Edits to a nanobody directed at a Brachyspira protein

The target is a nucleotidyltransferase substrate binding protein from Brachyspira.

Target sequence: MALNVETLEKSIKALEKSINVYYSYKEDENKDLIDTISLGVIHNFKIAYENSWKLMARWLDENISADTSHKTTKKGLLKLAGEYFLIDDVNMWIEFYNARDNILHIYSGTLFHEVLEYALKFPIYAEYFFKNLNEIGYSIK

Starting nanobody, numbered sequentially along the chain: EVQLVESGGGLVQAGESLRLSCAASGSQEDFYAMGWYRQPPGKQREGVAAIANSDSTNYAESVKGRFAISKANAKNTVYLQMNSLRPEDTAVYYCKVFDERDIYWGQGTQVTVSS

Structure prediction before any mutation:
């Protein structure tokens, strides 16, 4: 099944909506409610990040060589995306990668709040990547 | 609203240097990233250099070692130092910045490198 830029756009909007809900309730005294909302933000972050990654990998495979994403590490692909100006802040994208990788461990120590902080920042970077794809006229069907 | 003013373009000989400047005004917030793109004659616009708020920099392979991007602290100004210019560096150079609201482009400045 082919990923397209519309799928990425929808996942960014879903993340933004969950962040809006989070900020509406973050001062609520009901900690279980806030934790549940926060897990929703983290889930939507994971989806938006994965969709961003897939488009990034596909673009590089189509524009450099067909096995580019297969032959590079996760962080190596982000550095390459920066070289081709799909993203401007490679170090921040590496931090998003680390945050996404830590989602399975959010109940181990202090990682929950760290992952949430990155999830709250992510829409701006994902929107920039999405706009870059549109400016170059790229469409994956 | 955000306004970008590019300067420093011109006509130079191969091997010479130019320094481009882009000053952003009208923003009440810091930019997440600032950069330079170029459009050579008859070709598509391509990325040249970018600098993020984290000070991370990225360069096109064709300009690595010759061009340097920098920014002025708290001035919302980005610079591109272009050394060892070649005729293939001839292009209209555009400043690009983004913040939480949008992406902004400058009007462009012509750089012409004669052999």
């Amino acid at each position: 099944m082919a990923l397209n830029v519309e799928t990425l756009e929808k996942s960014i909007k879903a993340l933004e909506k969950s962040i809006n809900v989070y900020y509406s309730y973050k001062e609520d005294e009901n900690k279980d409610l806030i934790d549940t909302i926060s897990l929703g933000v983290i889930h939507n972050f994971k989806i938006a990040y994965e969709n961003s990654w897939k488009l990034m990998a596909r673009w590089l495979d189509e524009n450099i060589s067909a096995d580019t994403s297969h032959k590079t590490t996760k962080k190596g692909l982000l550095k390459l995306a920066g070289e081709y100006f799909l993203i401007d802040d490679v170090n921040m994208w590496i931090e998003f990668y680390n945050a996404r990788d830590n989602i399975l461990h959010i109940y181990s120590g202090t990682l929950f709040h760290e992952v949430l902080e990155y999830a709250l920042k992510f829409p701006i970077y994902a929107e920039y990547f999405f706009k870059n794809l549109n400016e170059i006229g790229y469409s994956i069907k | 609203e955000v306004q970008l003013v590019e300067s420093g373009g011109g006509l130079v000989q191969a091997g010479e240097s130019l320094r481009l400047s882009c000053a952003a005004s009208g923003s009440q917030e810091d930019f997440y990233a600032m950069g330079w793109y170029r459009q050579p004659p008859g070709k598509q616009r391509e990325g040249v250099a970018a600098i993020a708020n984290s000070d991370s920099t990225n360069y096109a392979e064709s300009v690595k070692g010759r061009f340097a991007i920098s920014k002025a602290n708290a001035k919302n100004t980005v610079y591109l130092q272009m050394n060892s210019l070649r005729p293939e560096d001839t292009a209209v150079y555009y400043c690009k910045v983004f913040d939480e609201r949008d992406i902004y482009w400058g009007q462009g400045t012509q750089v012409t490198v004669s052999s």

All structures and binding effects reported here come from computational prediction, not measurement.

(1) The variant Y32→M/I103→F is predicted to improve greatly on the starting nanobody and becomes the working design. In CDR1, M32 keeps tyrosine's contact with target I124 and adds Y125. In CDR3, F103 extends beyond target Y128 and K131 to N132 and E135. A flexible chain and a broad ring plausibly cover this helix better, although their contributions cannot be separated.

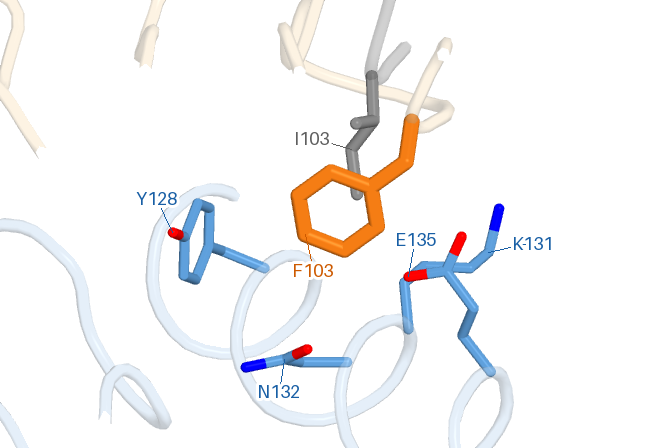
The I103→F edit beside target Y128, K131, N132 and E135, with the old side chain gray, the new one orange and target residues blue. Each close-up shows one of several predicted models, with close polar atoms joined by dashes; the text follows the consensus of the predictions, so the two can differ.

(2) Carrying N58→G, the binder is severely impaired in predicted binding relative to the working design, and the edit is dropped. In CDR2, N58 lies against target G82 and F85 and hydrogen-bonds to the D88 backbone. With glycine, the binder cannot be placed reliably, perhaps because those contacts vanish and the chain loosens.

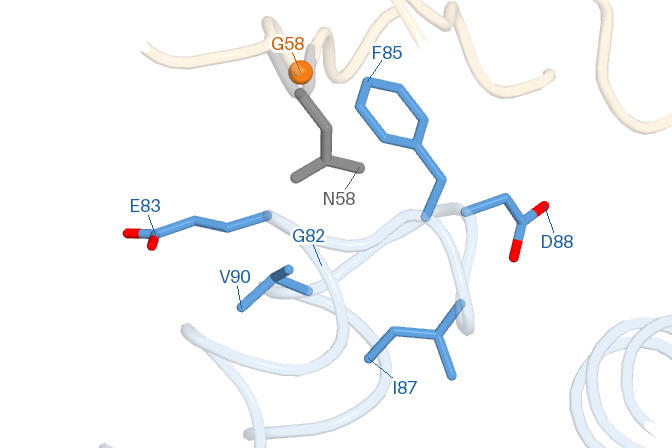
N58→G near target G82, F85 and D88.

(3) Relative to the working design, M32→F/E100→L seems to disfavor the modelled complex strongly and is discarded. F32 still meets target I124 and Y125, and L100 in CDR3 still meets I124. Binder N58 shifts its hydrogen bond from the backbone of target D88 to that of G82. Such modest changes do not readily explain the loss.

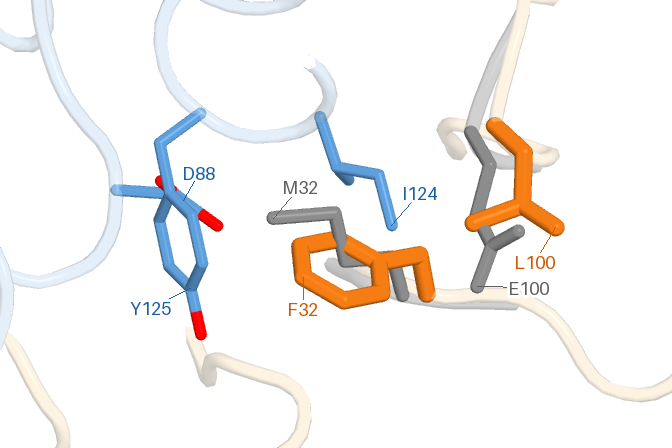
M32→F/E100→L near target I124 and Y125.

(4) The edits A33→W/D102→Q greatly weaken the predicted interaction, so the working design stands. In CDR1, W33 retains alanine's contacts with target D88 and Y128 and hydrogen-bonds to the latter, but binder A52 and N58 lose contacts with D88. In CDR3, neutral Q102 forfeits the salt bridge to target K131. Crowding, lost charge pairing or both may be responsible.

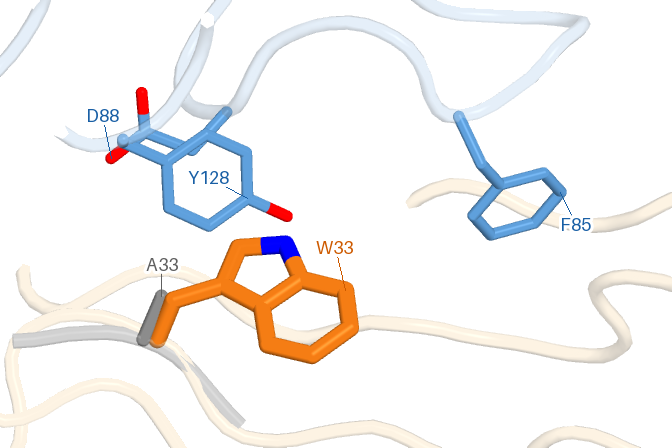
A33→W near target F85, D88 and Y128.

(5) In the F98→P/R101→G variant, predicted recognition is far poorer, and neither edit is kept. In the working design's CDR3, F98 rests against target E127 and Y128, while R101 makes a backbone hydrogen bond to target K131. The variant has no dependable placement; removing the ring and altering backbone flexibility may disorganize the loop.

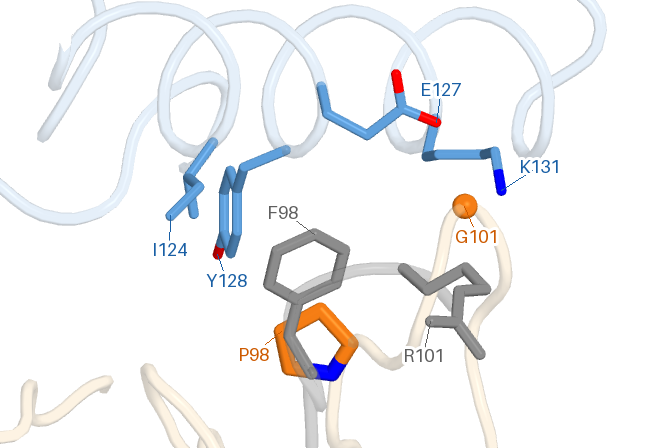
F98→P/R101→G laid onto the earlier pose, near target E127, Y128 and K131.

(6) The pair A33→R/A52→K is a large computed regression from the working design and is set aside. Binder A33 sits against target D88 and Y128, and A52 in CDR2 against target D88 and D89. Positive charges might seem to suit these aspartates, yet no credible complex emerges, suggesting too little room for long side chains.

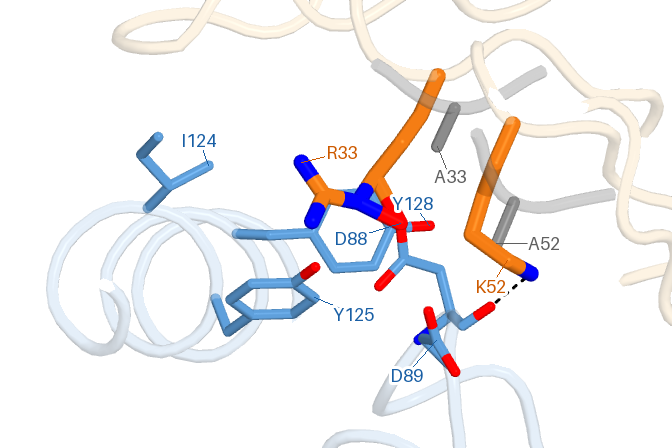
A33→R/A52→K near target D88, D89 and Y128.

(7) Carrying A33→S, the binder is improved in predicted binding, and serine enters the working design. S33 preserves the contact with target Y128 and turns alanine's simple contact with target D88 into a hydrogen bond. The hydroxyl probably gives the carboxylate a partner at little cost in space.

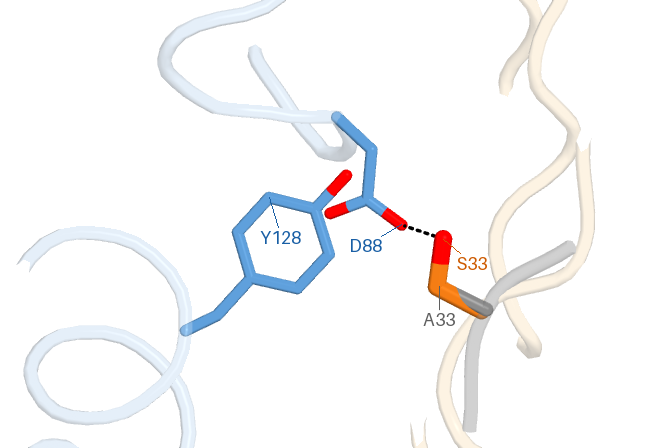
A33→S beside target D88 and Y128.

(8) Relative to the working design, Q28→L/S56→V/N58→Q/R101→L appears to disfavor the computed complex heavily and is not retained. The binder adopts another pose. Q58 exchanges target G82 and D88 for W59, Y84 and F85, and formerly peripheral position 56 in CDR2 reaches target N63. L101 loses the backbone bond to target K131, while position 28 in CDR1 remains without steady contact. No single edit can be blamed.

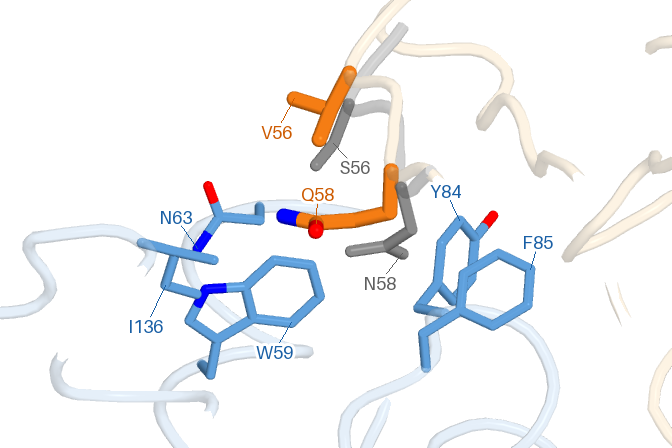
S56→V/N58→Q near target W59, N63, Y84 and F85, with the old binder laid onto the new pose.

(9) The edit S33→D weakens the predicted interaction, and the working design keeps serine. D33 touches target D88 and Y128, but the hydrogen bond to D88 gives way to neighboring negative charges. Repulsion is the likely cost.

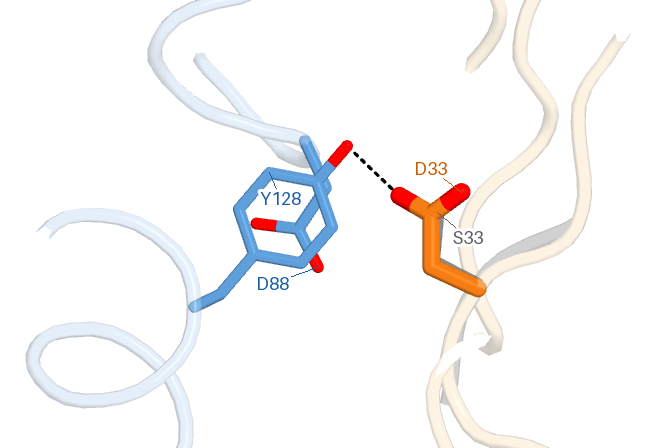
S33→D beside target D88 and Y128.

(10) In the S33→V/M34→L variant, expected recognition is much poorer than in the working design, which is retained. Valine is branched and cannot reproduce serine's hydrogen bond to target D88, whereas the adjacent binder M34 has no steady target contact to lose. This points tentatively to valine, although the variant's placement is too uncertain to inspect.

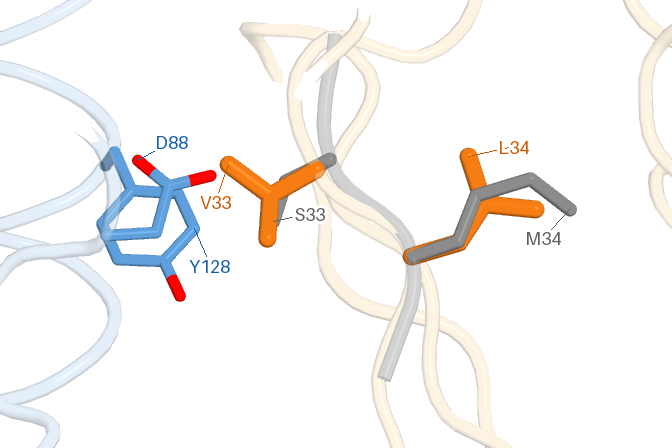
S33→V/M34→L laid onto the earlier pose, near target D88 and Y128.

(11) The pair F98→L/R101→S is a steep predicted regression from the working design and is dropped. L98 keeps target Y128 but loses E127, and binder S33 parts from Y128. S101 preserves the backbone bond to target K131. Reduced coverage of the helix without the aromatic ring is a plausible cause.

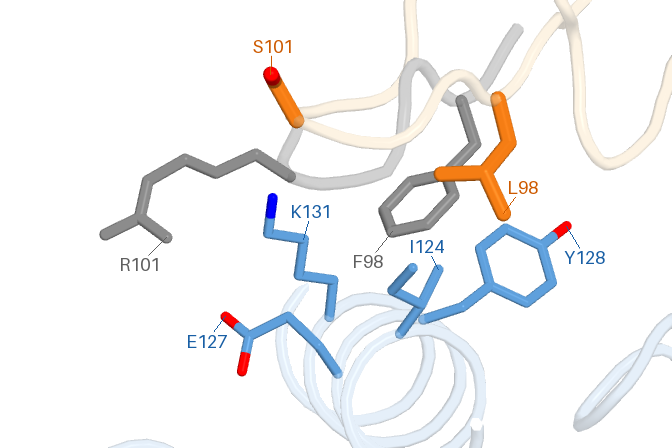
F98→L/R101→S near target E127, Y128 and K131.

(12) Carrying M32→F/F103→I, the binder is essentially unchanged in predicted binding, and the working design stays. F32 adds target Y128 to I124 and Y125, while I103 gives up target N132 but retains Y128, K131 and E135. The edits may offset each other, or each may be mild. Tolerance of F32 here casts suspicion on L100 in variant 3.

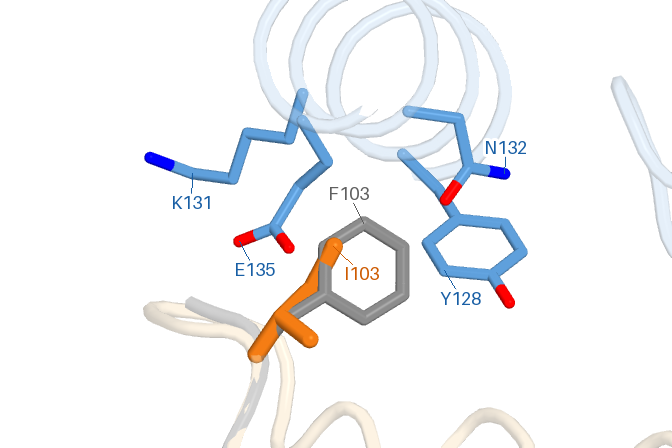
F103→I near target Y128, K131, N132 and E135.

(13) Relative to the working design, Y59→D/F98→L is predicted to disfavor complex formation sharply and is rejected. Position 59 in CDR2 only grazes target F85, before and after. L98 again loses target E127, and binder S33, K96 and F103 lose contacts with target Y128, E135 and N132, respectively. The recurrence implicates leucine without isolating it.

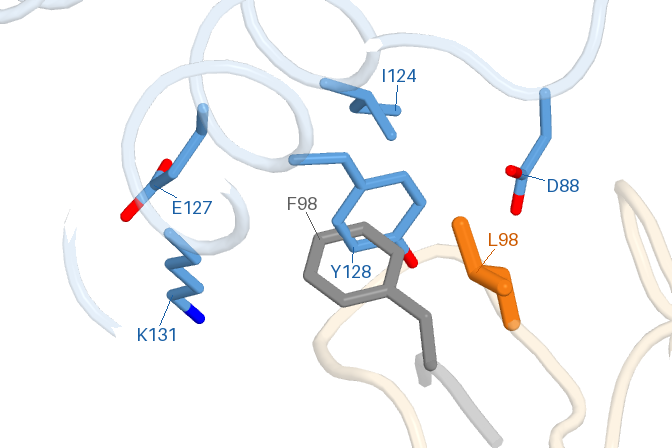
F98→L near target I124, E127 and Y128.

(14) The edits S33→H/F98→W weaken the modelled interaction and do not enter the working design. W98 adds target K131 to E127 and Y128. H33 hydrogen-bonds to target Y128 instead of D88, and binder N58 also loses its bond to D88. The extra ring surface apparently does not repay the disturbance around this aspartate.

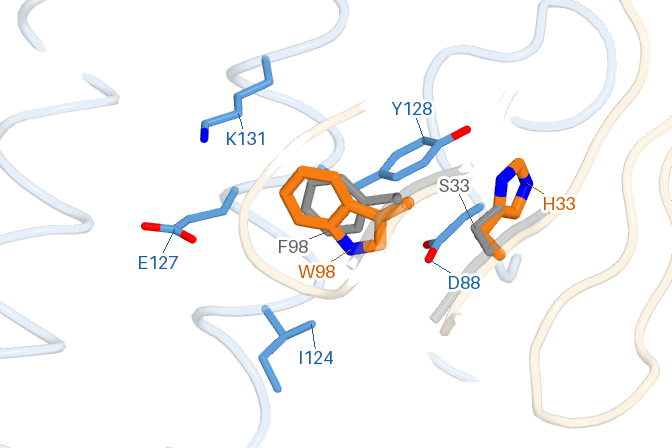
S33→H/F98→W near target D88, E127, Y128 and K131.

(15) In the A52→D/E100→F/R101→E/F103→Y variant, predicted recognition is far poorer, leaving the working design in place. No trustworthy pose results. In the earlier arrangement, D52 would face target D88 and D89, and E101 would lie near the target helix bearing E127, so repulsion is conceivable. The effects of F100 near target I124 and Y103 near target Y128 remain unresolved.

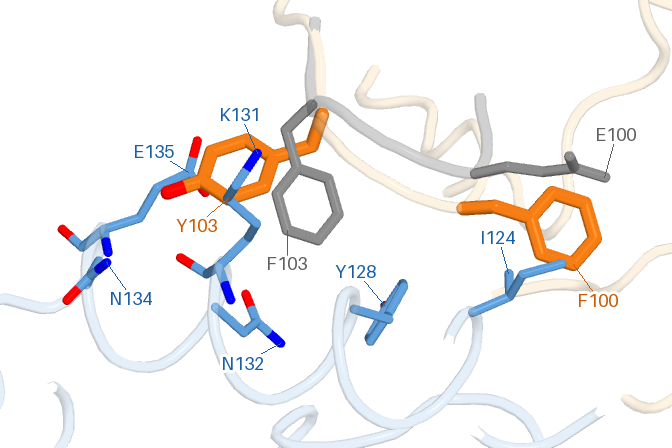
E100→F/F103→Y laid onto the earlier pose, near target I124, Y128, K131 and E135.

(16) The set M32→R/S33→G/N58→H/F103→Y is a major computed regression from the working design and is discarded. The binder relocates: R32 leaves target I124 and Y125 for I64, and H58 leaves target G82 and D88 for W59, Y84 and I136. G33 and Y103 scarcely reach the target. The new contacts evidently fail to replace those around target D88 and Y128.

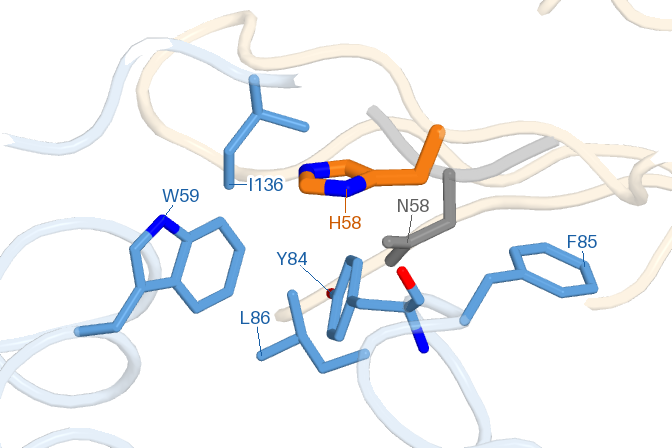
N58→H near target W59, Y84 and I136, with the old binder laid onto the new pose.

(17) Carrying F31→Y/M34→L/N58→Q/D102→E, the binder is improved in predicted binding and becomes the working design. In CDR1, where F31 has no steady contact, Y31 hydrogen-bonds to target D88 and takes over target I124 and Y125 from binder M32. L34 makes no steady contact, Q58 keeps target G82 without the D88 backbone bond, and E102 preserves the salt bridge to target K131. Binder E100 leaves target I124, while R101 gains target I124, E127 and a salt bridge to E16. The tyrosine hydroxyl is an attractive explanation, but no variant isolates it.

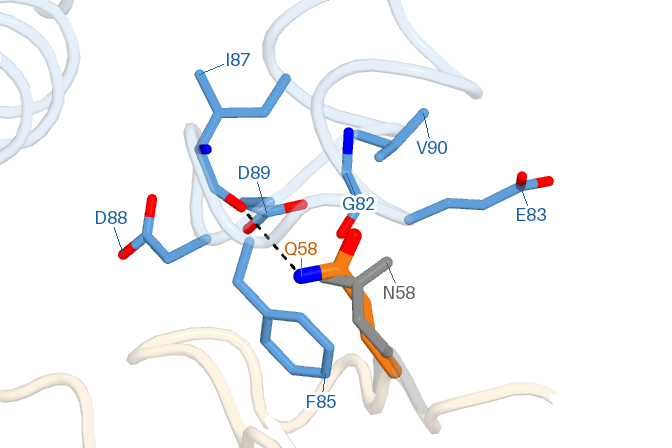
N58→Q near target G82, F85 and D88.

Variant 17 is the best design overall, with a confidently modelled interface and predicted binding far better than at the start. It carries F31→Y/Y32→M/A33→S/M34→L/N58→Q/D102→E/I103→F.

Final sequence: EVQLVESGGGLVQAGESLRLSCAASGSQEDYMSLGWYRQPPGKQREGVAAIANSDSTQYAESVKGRFAISKANAKNTVYLQMNSLRPEDTAVYYCKVFDEREFYWGQGTQVTVSS

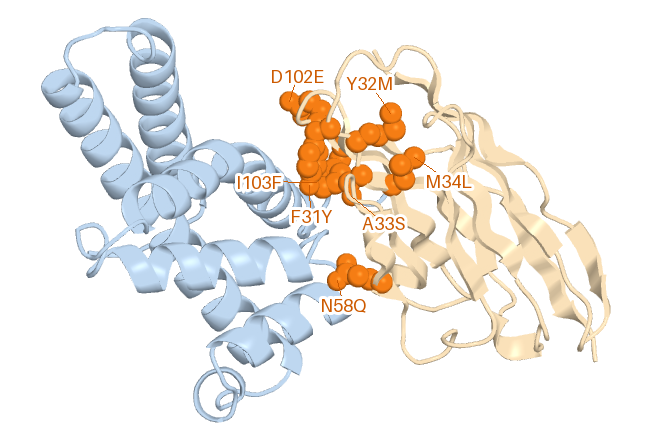
The final complex, with the target pale blue, the binder pale orange and side chains that differ from the start as orange spheres.

The predictions favor a binder that engages two target surfaces. At the acidic loop containing D88 and D89, they favor neutral hydrogen-bond donors and little bulk nearby: binder S33, the only improvement isolated by a single edit, together with Y31, S54 and a small A52. Binder position 58 appears to need a side chain against target G82, with asparagine or glutamine serving.

Along the target helix from I124 to E135, the predictions favor phenylalanine at binder position 98 and a hydrophobic residue at 103. Complementary charges surround them, with binder K96, R101 and an acidic residue at 102 facing target E135, E16 and K131, respectively. The clearest things to avoid in the binder are glycine at 58 and a negative charge at 33. Combined edits also argue, less directly, against bulky or branched residues at 33, charges at 52, and loss of the ring at 98 or the acid at 102.